The target was a resolvase/invertase-type recombinase catalytic domain-containing protein from Actinomycetes, and the sequence used may represent one domain of it. Its site combined helix and strand surfaces with adjoining loops and a proline-rich N-terminal segment. The binder was a 123-residue nanobody (VHH). All structures and binding outcomes described here were computed rather than measured.

Target sequence: MHQPRPPSRTAVVYLCTTVHTAPQPLVAACRAYADVRGWRVVDVQHDDTGQSDPTNPRERPALARAIETLRTTDASVLVTVSPEMISPLATELGQVTNRVVDAGGFIHTMGWASAQLLNRRSA

Starting nanobody sequence: QVQLVESGGALVQPGGSLRLSCAASGFTVSIAVTRWYRQAPGKEREWVAGIGSISGRTSYEDSVKGRFTISRDDARNTVYLQMNSLKPEDTAVYYCAAPIPDPDNRFGGDIYWGQGTQVTVSS

A model of the two together, with the target as the first chain:
């Protein structure tokens, strides 16, 4: 049994899509997901770069900004939809996870089933 | 299994000092992030300070910079918050917290909280 939980957390939303996908429905789903849990969203960051390229990784400036928000504010949760939004590459995923933890937070994936449910309610 | 126990809270006069301790078990403070939070009656919890796991980098909320110092003692598996120049607005229950990833799910986890220790700054 988990110990009694203290009150609400503060969250950063991070999304990574292609240029062909509007992020607004996913942002709304992440906000609704956080709201149900009493988490206050203080920052939303979005890269439209698509998935990481294993042969020529690119800097993802919005991910870097999201991690900096964890380091410099009261945010403790980085909310995204799925691990692939961070990276499909196991090594990069681990490296980003370590950066997030060292900044004082952790990654929380809400899952595509939750995103679809919350979008249907929001639409 | 994961447990955090705060101690050191007391009643002090404005301008006074206190040192809070956060004794950890079930994980090692030198390889985990630990943060201090505080919550005044009727207010939301707010982040106060943090210490990074790998880097050991410290960070502080603006209103406590220069007055509070977070540190850790790896031999005692304990994190400290030294509070100097205390003010009435520092009155709160102080909590330490650690984000611990789920050992079975790289992107699962929870934030574990101590029970809190009361700090009262009053003349």
């Amino acid at each position: 049994m988990h110990q009694p939980r203290p009150p609400s957390r503060t969250a950063v939303v991070y999304l990574c899509t292609t240029v062909h996908t509007a992020p607004q429905p996913l942002v709304a789903a992440c906000r609704a997901y956080a709201d149900v849990r009493g988490w206050r969203v203080v920052d939303v960051q979005h890269d439209d770069t698509g998935q990481s390229d294993p042969t020529n990784p690119r800097e993802r400036p919005a991910l870097a900004r999201a991690i900096e928000t964890l380091r410099t504010t009261d945010a403790s949760v980085l909310v995204t939809v799925s691990p692939e939004m961070i990276s499909p590459l196991a090594t990069e995923l681990g490296q980003v996870t370590n950066r997030v933890v060292d900044a004082g937070g952790f990654i929380h994936t809400m899952g595509w089933a939750s995103a679809q449910l919350l979008n249907r309610r929001s639409a | 299994q994961v447990q955090l126990v705060e101690s050191g809270g007391a009643l002090v006069q404005p301008g006074g000092s206190l040192r809070l301790s956060c004794a950890a078990s079930g994980f090692t403070v030198s390889i985990a992030v630990t943060r201090w939070y505080r919550q005044a009656p009727g207010k939301e919890r707010e982040w106060v300070a943090g210490i990074g796991s790998i880097s050991g980098r410290t960070s502080y909320e603006d209103s406590v910079k220069g007055r509070f110092t977070i540190s850790r003692d790896d031999a005692r598996n304990t994190v400290y918050l030294q509070m100097n120049s205390l003010k009435p607005e520092d009155t709160a229950v102080y909590y330490c917290a650690a984000p611990i990833p789920d050992p079975d799910n790289r992107f699962g986890g929870d934030i574990y909280w101590g029970q809190g220790t009361q700090v009262t700054v009053s003349s």

Residues were numbered sequentially along each chain, without an antibody numbering scheme. In the starting model, CDR1 residue R35 hydrogen-bonded to the target backbone, and the CDR2 backbone at I54 bonded to target D102. CDR3 lay against the target strand bearing F106 and I107, while framework residues R45 and W113 met target P7 and P6, respectively.

## Design 1: G109R/D110H

G109R/D110H altered adjacent CDR3 residues: G109 had grazed target F106, and D110 had formed a salt bridge with target R9. If tested, this variant was expected to come out behind the starting design, which was kept. No reliable binding pose emerged. Removing a negative charge and adding a bulky cation near target R9 may have been unfavorable, although the two effects were not separated.

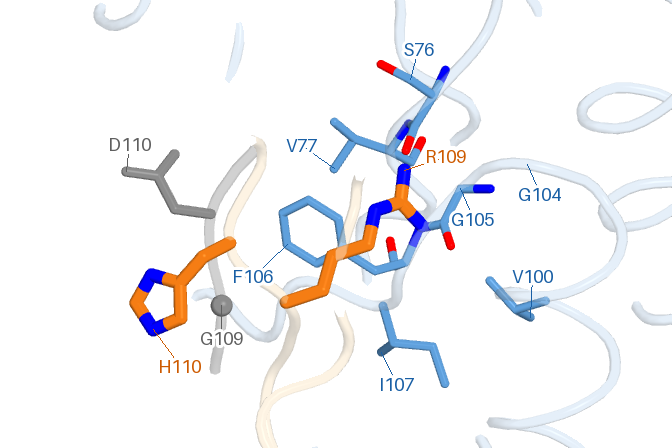
G109R/D110H laid onto the earlier pose, with old side chains in gray, new ones in orange and target residues, including S76, F106 and I107, in blue. In every panel, a dashed line is a polar contact in that particular model; the text follows the consensus of the predictions, so the two can differ.

## Design 2: F107M

F107M replaced a CDR3 ring that had rested against target P83, L93, I107 and T109. Bearing this substitution, the nanobody was predicted to bind with about unchanged strength, and the mutation was not adopted. Methionine retained packing only against target I107, and binder W113 lost its contact with target P6. A flexible hydrophobic side chain apparently sufficed on this largely nonpolar patch.

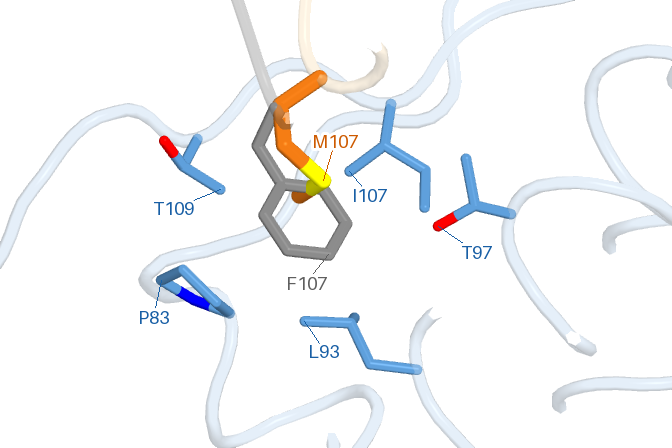
F107M beside target P83, L93, T97, I107 and T109.

## Design 3: Y112L

Y112L changed a CDR3 tyrosine that had made no persistent contact with the target. Taken on its own, it appeared to disfavor predicted binding and was dropped. The variant could not be placed on the target with confidence. Interface contacts did not explain this result, though the tyrosine may have supported the shape of CDR3.

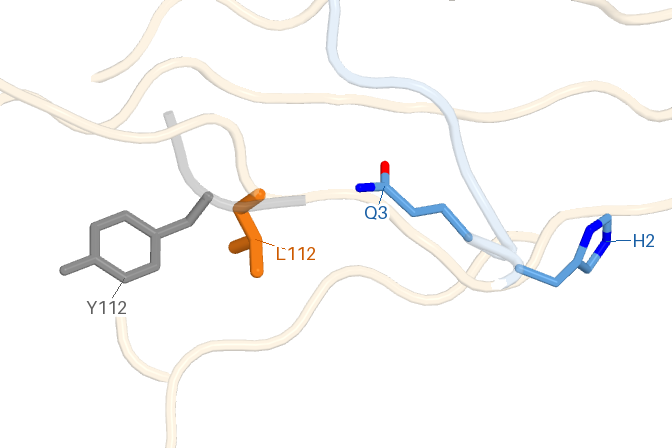
Y112L with target H2 and Q3.

## Design 4: R57S/I111H

R57S/I111H removed a CDR2 arginine lying near the like-charged target R71, along with a CDR3 isoleucine packed against target S76 and F106. Modelled engagement of the target waned, leaving the starting sequence as the best design so far. The binding geometry was uncertain. Placing a more polar histidine against target F106 may have outweighed any relief of charge repulsion.

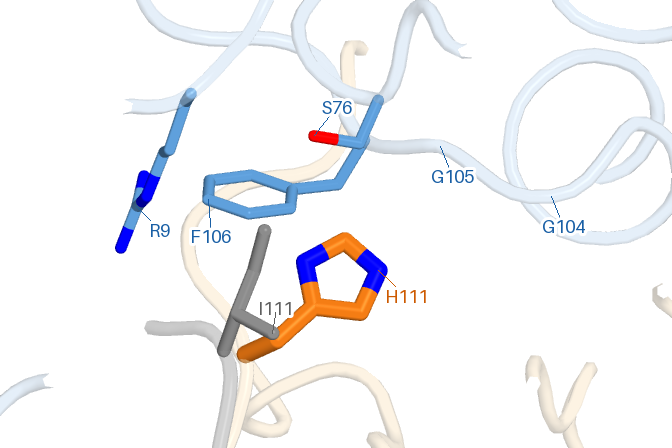
I111H laid onto the earlier pose, near target R9, S76 and F106.

## Design 5: S59T/D110G

S59T/D110G changed a CDR2 serine in marginal contact with target R71 and the CDR3 aspartate paired with target R9. For this variant, predicted affinity declined relative to the starting design, and neither mutation was kept. No well-defined complex was obtained. Loss of the charge pair, added loop flexibility from glycine or the branching of threonine could each have contributed.

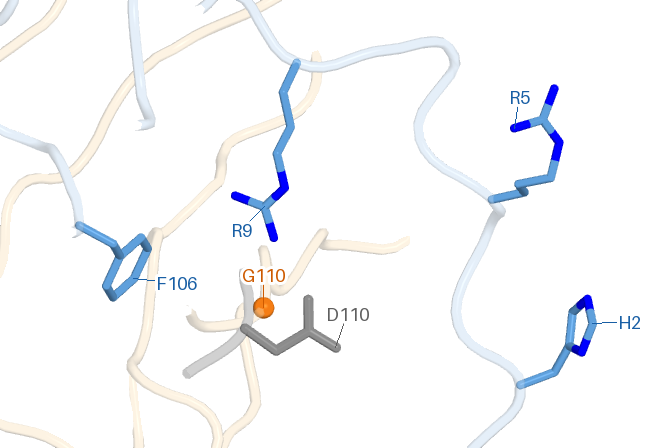
D110G with target H2, R5, R9 and F106.

## Design 6: G109A

G109A added a methyl group to the CDR3 glycine that had brushed target F106. With it applied, binding was predicted to be reduced, and the starting design was retained. The model did not settle on a trustworthy pose. Together with design 1, this suggested that the position had little room for a side chain or needed a backbone conformation best suited to glycine.

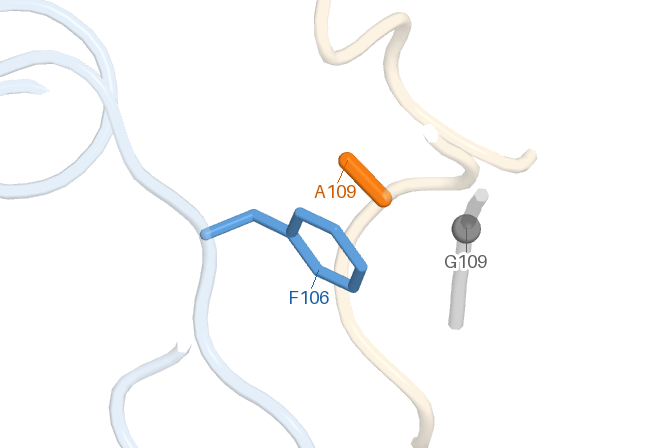
G109A laid onto the earlier pose, beside target F106.

## Design 7: G52S/R57E

G52S/R57E modified CDR2, where G52 had lightly contacted target D102 and R57 had lain close to target R71. If tested, the variant was expected to come out ahead of the starting design, and it became the best design so far. S52 packed against target D102, and neighboring binder S53 gained a hydrogen bond to that aspartate. E57 only skimmed target R71, so any benefit from it probably reflected relief of repulsion more than direct pairing. Neither mutation was examined alone.

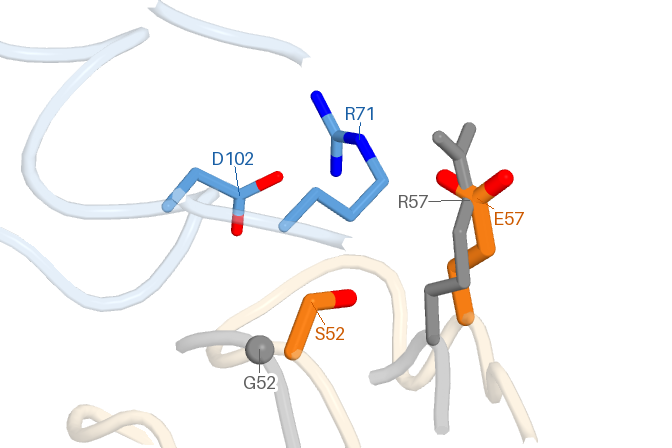
G52S/R57E with target R71 and D102.

## Design 8: S52E/I111L

S52E/I111L replaced the CDR2 serine resting on target D102 and a CDR3 isoleucine that now only loosely contacted target R9, S76 and F106. Bearing these substitutions, the nanobody was predicted to bind much less strongly than design 7, which was kept. No dependable pose was found. A glutamate beside target D102 plausibly caused repulsion and crowding, although a cost from the leucine could not be excluded.

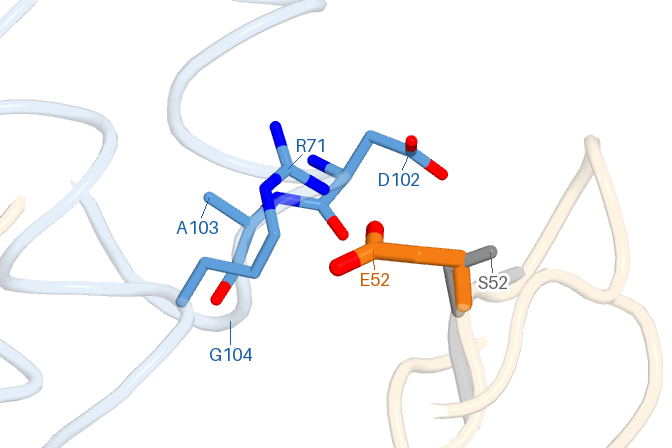
S52E laid onto the earlier pose, near target R71, D102, A103 and G104.

## Design 9: S59N/D110N

S59N/D110N placed asparagines where the binder had grazed target R71 and formed a salt bridge with target R9, respectively. Taken as a pair, the mutations appeared roughly neutral for predicted binding, and design 7 stayed in place. N59 packed against target R71, whereas N110 kept only faint contact with target R9 and F106. Binder R35 shifted its hydrogen bonds, and V33 and W47 lost some packing. The salt bridge therefore seemed either dispensable or replaceable by gains elsewhere.

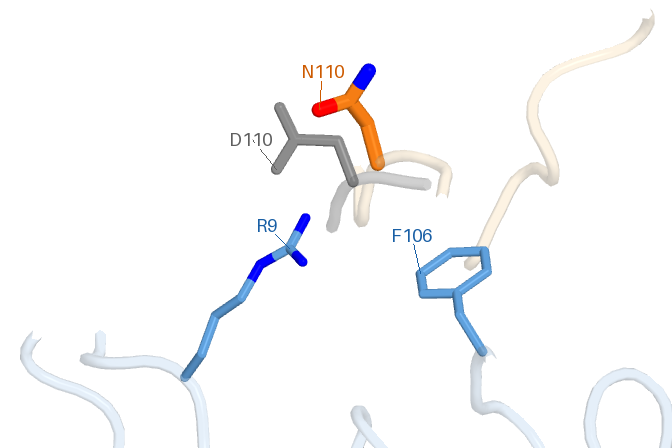
D110N with target R9 and F106.

## Design 10: P99Q

P99Q replaced a CDR3 proline seated against target G104 and F106. Modelled engagement of the target waned sharply relative to design 7, and the mutation was discarded. The nanobody had no clearly defined placement. A polar amide was probably ill suited to lying against a glycine and an aromatic ring, and loss of proline's rigidity may have added to the cost.

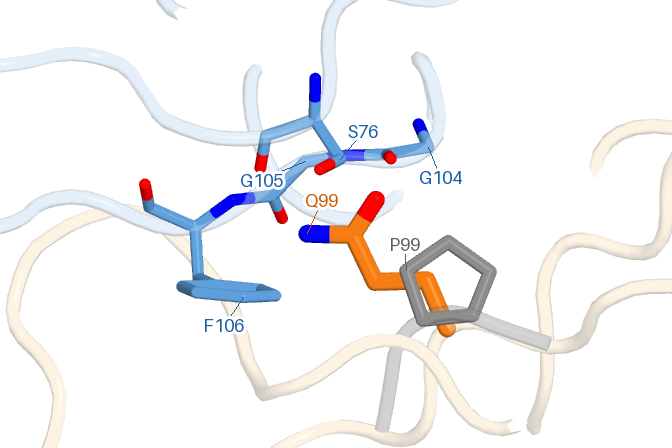
P99Q laid onto the earlier pose, near target S76, G104, G105 and F106.

## Design 11: R35E/D110I

R35E/D110I changed the CDR1 arginine hydrogen-bonded to the backbone of target L70, A75, A103 and G104, as well as the CDR3 partner of target R9. For this variant, predicted affinity declined steeply, and design 7 remained the best design so far. No credible complex was modelled. Glutamate cannot donate hydrogen bonds to backbone carbonyls as arginine does. Because design 9 had tolerated loss of the salt bridge, R35E was the likelier cause, though it was not isolated.

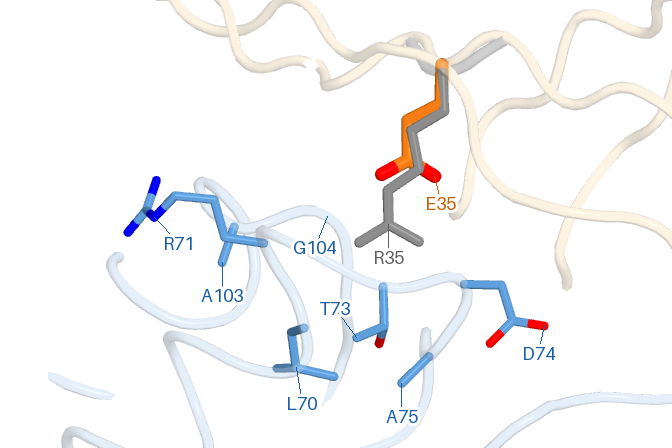
R35E laid onto the earlier pose, among target L70, A75, A103 and G104.

## Design 12: V33L

V33L enlarged a CDR1 side chain that had packed against target D102 and G104. With it applied, computed binding was reduced relative to design 7, and valine was retained. The pose could not be established reliably. So close to the target backbone, there may have been too little space for leucine.

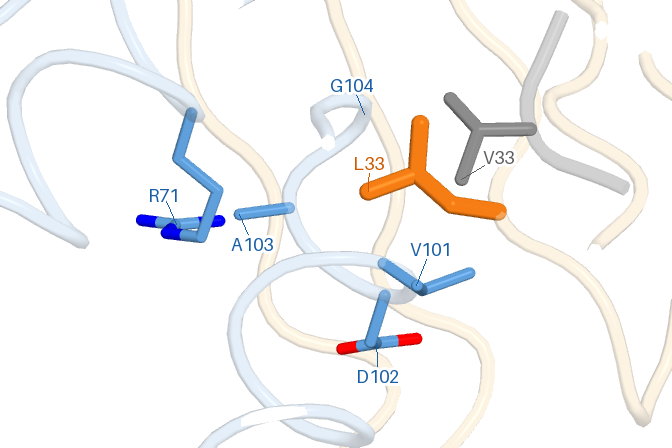
V33L with target R71 and V101 through G104.

## Design 13: S53G/P99M

S53G/P99M replaced the CDR2 serine whose backbone and side chain had bonded to target D102, and the CDR3 proline on target G104 and F106. If tested, the variant was expected to come out far ahead of design 7, and it became the best design so far.

M99 packed against target G104, while binder R35 lost its contacts with that glycine. G53 scarcely contacted target D102, but binder S52 and S55 gained hydrogen bonds to it. Glycine may have let CDR2 reorganize around the aspartate, and nonpolar methionine may have suited the surface better than glutamine had. The gain could not be assigned to either mutation alone.

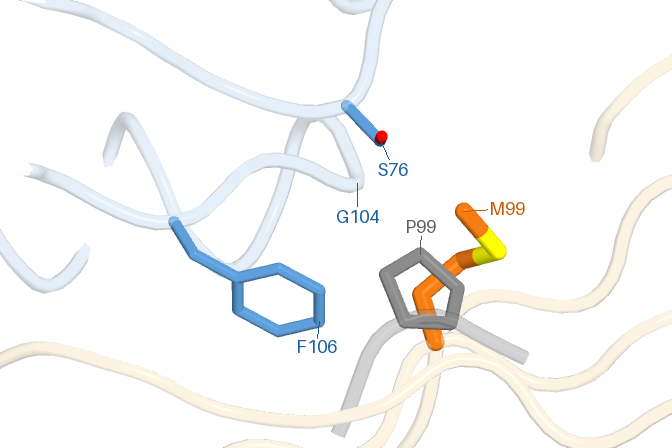
P99M with target S76, G104 and F106.

## Design 14: V33A

V33A shortened the CDR1 valine lying against target D102 and G104. Bearing this substitution, the nanobody was predicted to bind more strongly than design 13, and the mutation was carried forward. A33 made only glancing contact with target V101 through G104. However, binder R35 regained its hydrogen bond to target G104, and the backbone of binder G53 bonded to target D102, while S52 lost its bond there. The smaller side chain probably allowed the surrounding loops to seat more closely.

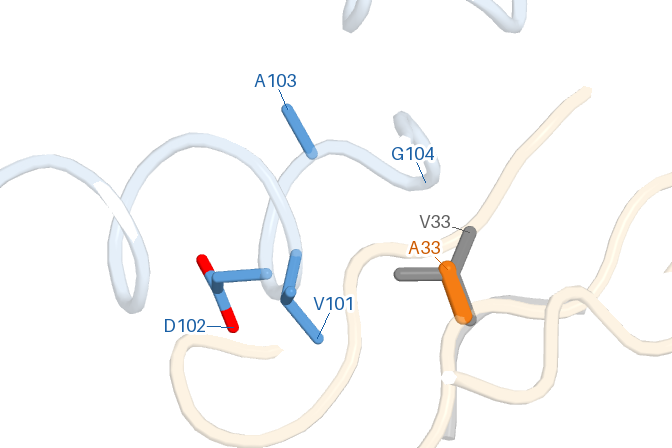
V33A beside target V101, D102, A103 and G104.

## Design 15: A33T

A33T introduced a branched, polar side chain where the CDR1 alanine had skimmed target V101 through G104. Taken on its own, it appeared to disfavor predicted binding, so design 14 was kept. T33 hydrogen-bonded to the backbone of target D102 and packed against target G104, and binder R35 and S52 also gained contacts. However, G53 lost its bonds to target D102, and S59 its packing on target T72. As with valine and leucine, bulk here seemed to compromise the fit of CDR2.

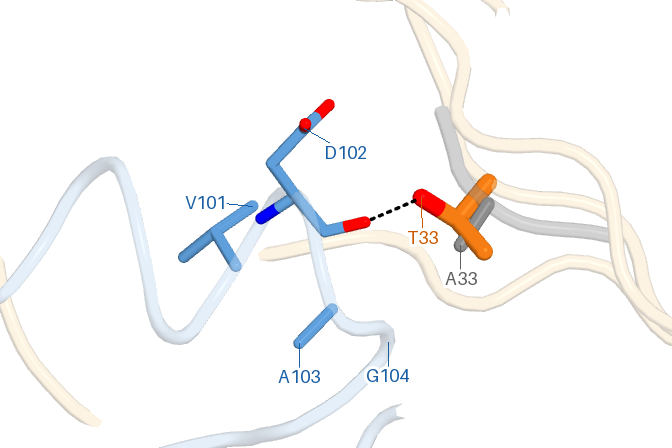
A33T beside target V101, D102, A103 and G104.

## Design 16: M99I/R106L

M99I/R106L altered CDR3, where M99 had lain against target G104 and F106, and R106 against target L93. Modelled engagement of the target waned greatly relative to design 14, and both mutations were discarded. I99 kept the same partners, and L106 contacted target L93 and T97. Elsewhere, binder G109 lost its backbone hydrogen bond to target R9, and W113 its packing on target P6. Either mutation may have displaced the rest of CDR3 despite preserving local packing.

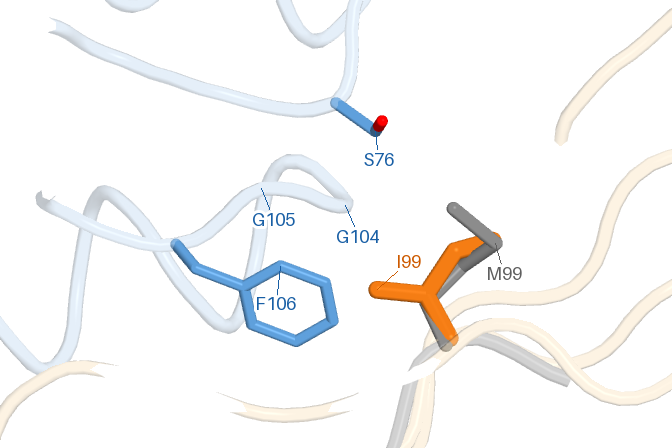
M99I with target S76, G104, G105 and F106.

## Design 17: S52G/M99I

S52G/M99I removed the CDR2 side chain resting on target D102 and replaced the methionine on target G104 and F106. For this variant, predicted affinity declined sharply relative to design 14, and neither mutation was kept. G52 only brushed target R71 and D102, while I99 packed along target G104 through F106. Binder G53, G108 and G109 lost backbone hydrogen bonds to target D102, I107 and R9, respectively. The similar result in design 16 pointed to β-branching at position 99, although M99I was never examined alone.

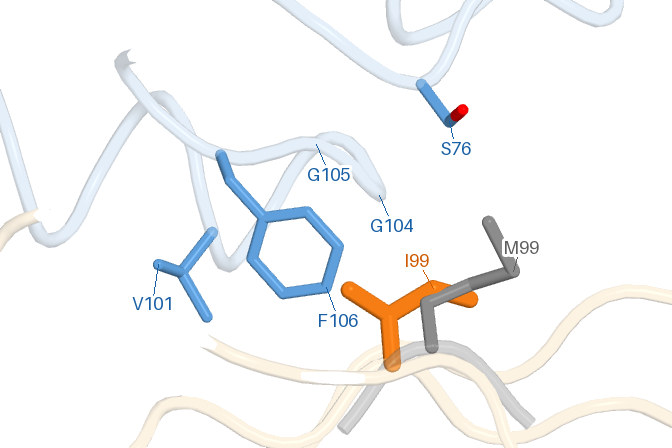
M99I with target S76, V101 and G104 through F106.

## Final design and preferences of the target

Design 14 was the best overall. It carried V33A/G52S/S53G/R57E/P99M, had a confidently modelled interface and was predicted to bind far better than the starting design.

Final nanobody sequence: QVQLVESGGALVQPGGSLRLSCAASGFTVSIAATRWYRQAPGKEREWVAGISGISGETSYEDSVKGRFTISRDDARNTVYLQMNSLKPEDTAVYYCAAMIPDPDNRFGGDIYWGQGTQVTVSS

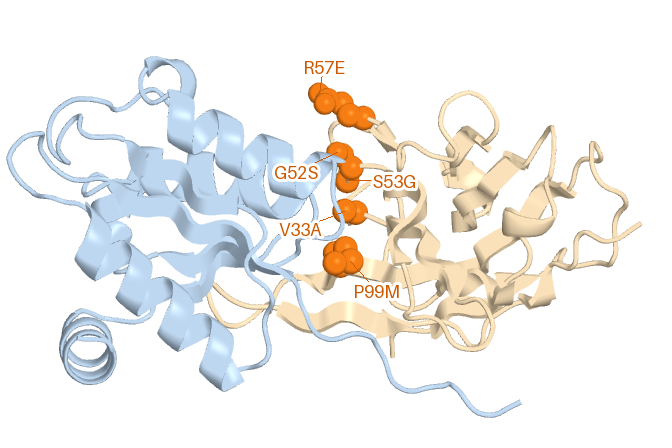
The final complex, with the target in pale blue, the nanobody in pale orange and side chains differing from the start as orange spheres.

The predictions favored a binder that fitted closely against the target backbone, with arginine at binder position 35 bonding to target L70, D74, A75, A103 and G104, and a small alanine at position 33. In CDR2, they favored S52, G53 and S55 gathered around target D102, and an acidic residue at position 57, which formed a salt bridge with target R71 in the final model.

In CDR3, the favored design had unbranched, nonpolar methionine at position 99 and phenylalanine at 107, where methionine was also tolerated. Binder glycines G108 and G109 supplied backbone bonds to target I107 and R9, and Y112 was worth retaining despite its lack of steady contact. Framework R45, Y95 and W113 covered the target's N-terminal prolines, and W47 covered target T72 through D74.

The predictions disfavored residues larger than alanine at binder position 33, glutamine at 99 and replacement of G109. With less certainty, because the evidence came from paired mutations, they also disfavored glutamate at 35 or 52, isoleucine at 99 and replacement of I111. Extra side-chain contact was not favored where it came with the loss of neighboring backbone hydrogen bonds.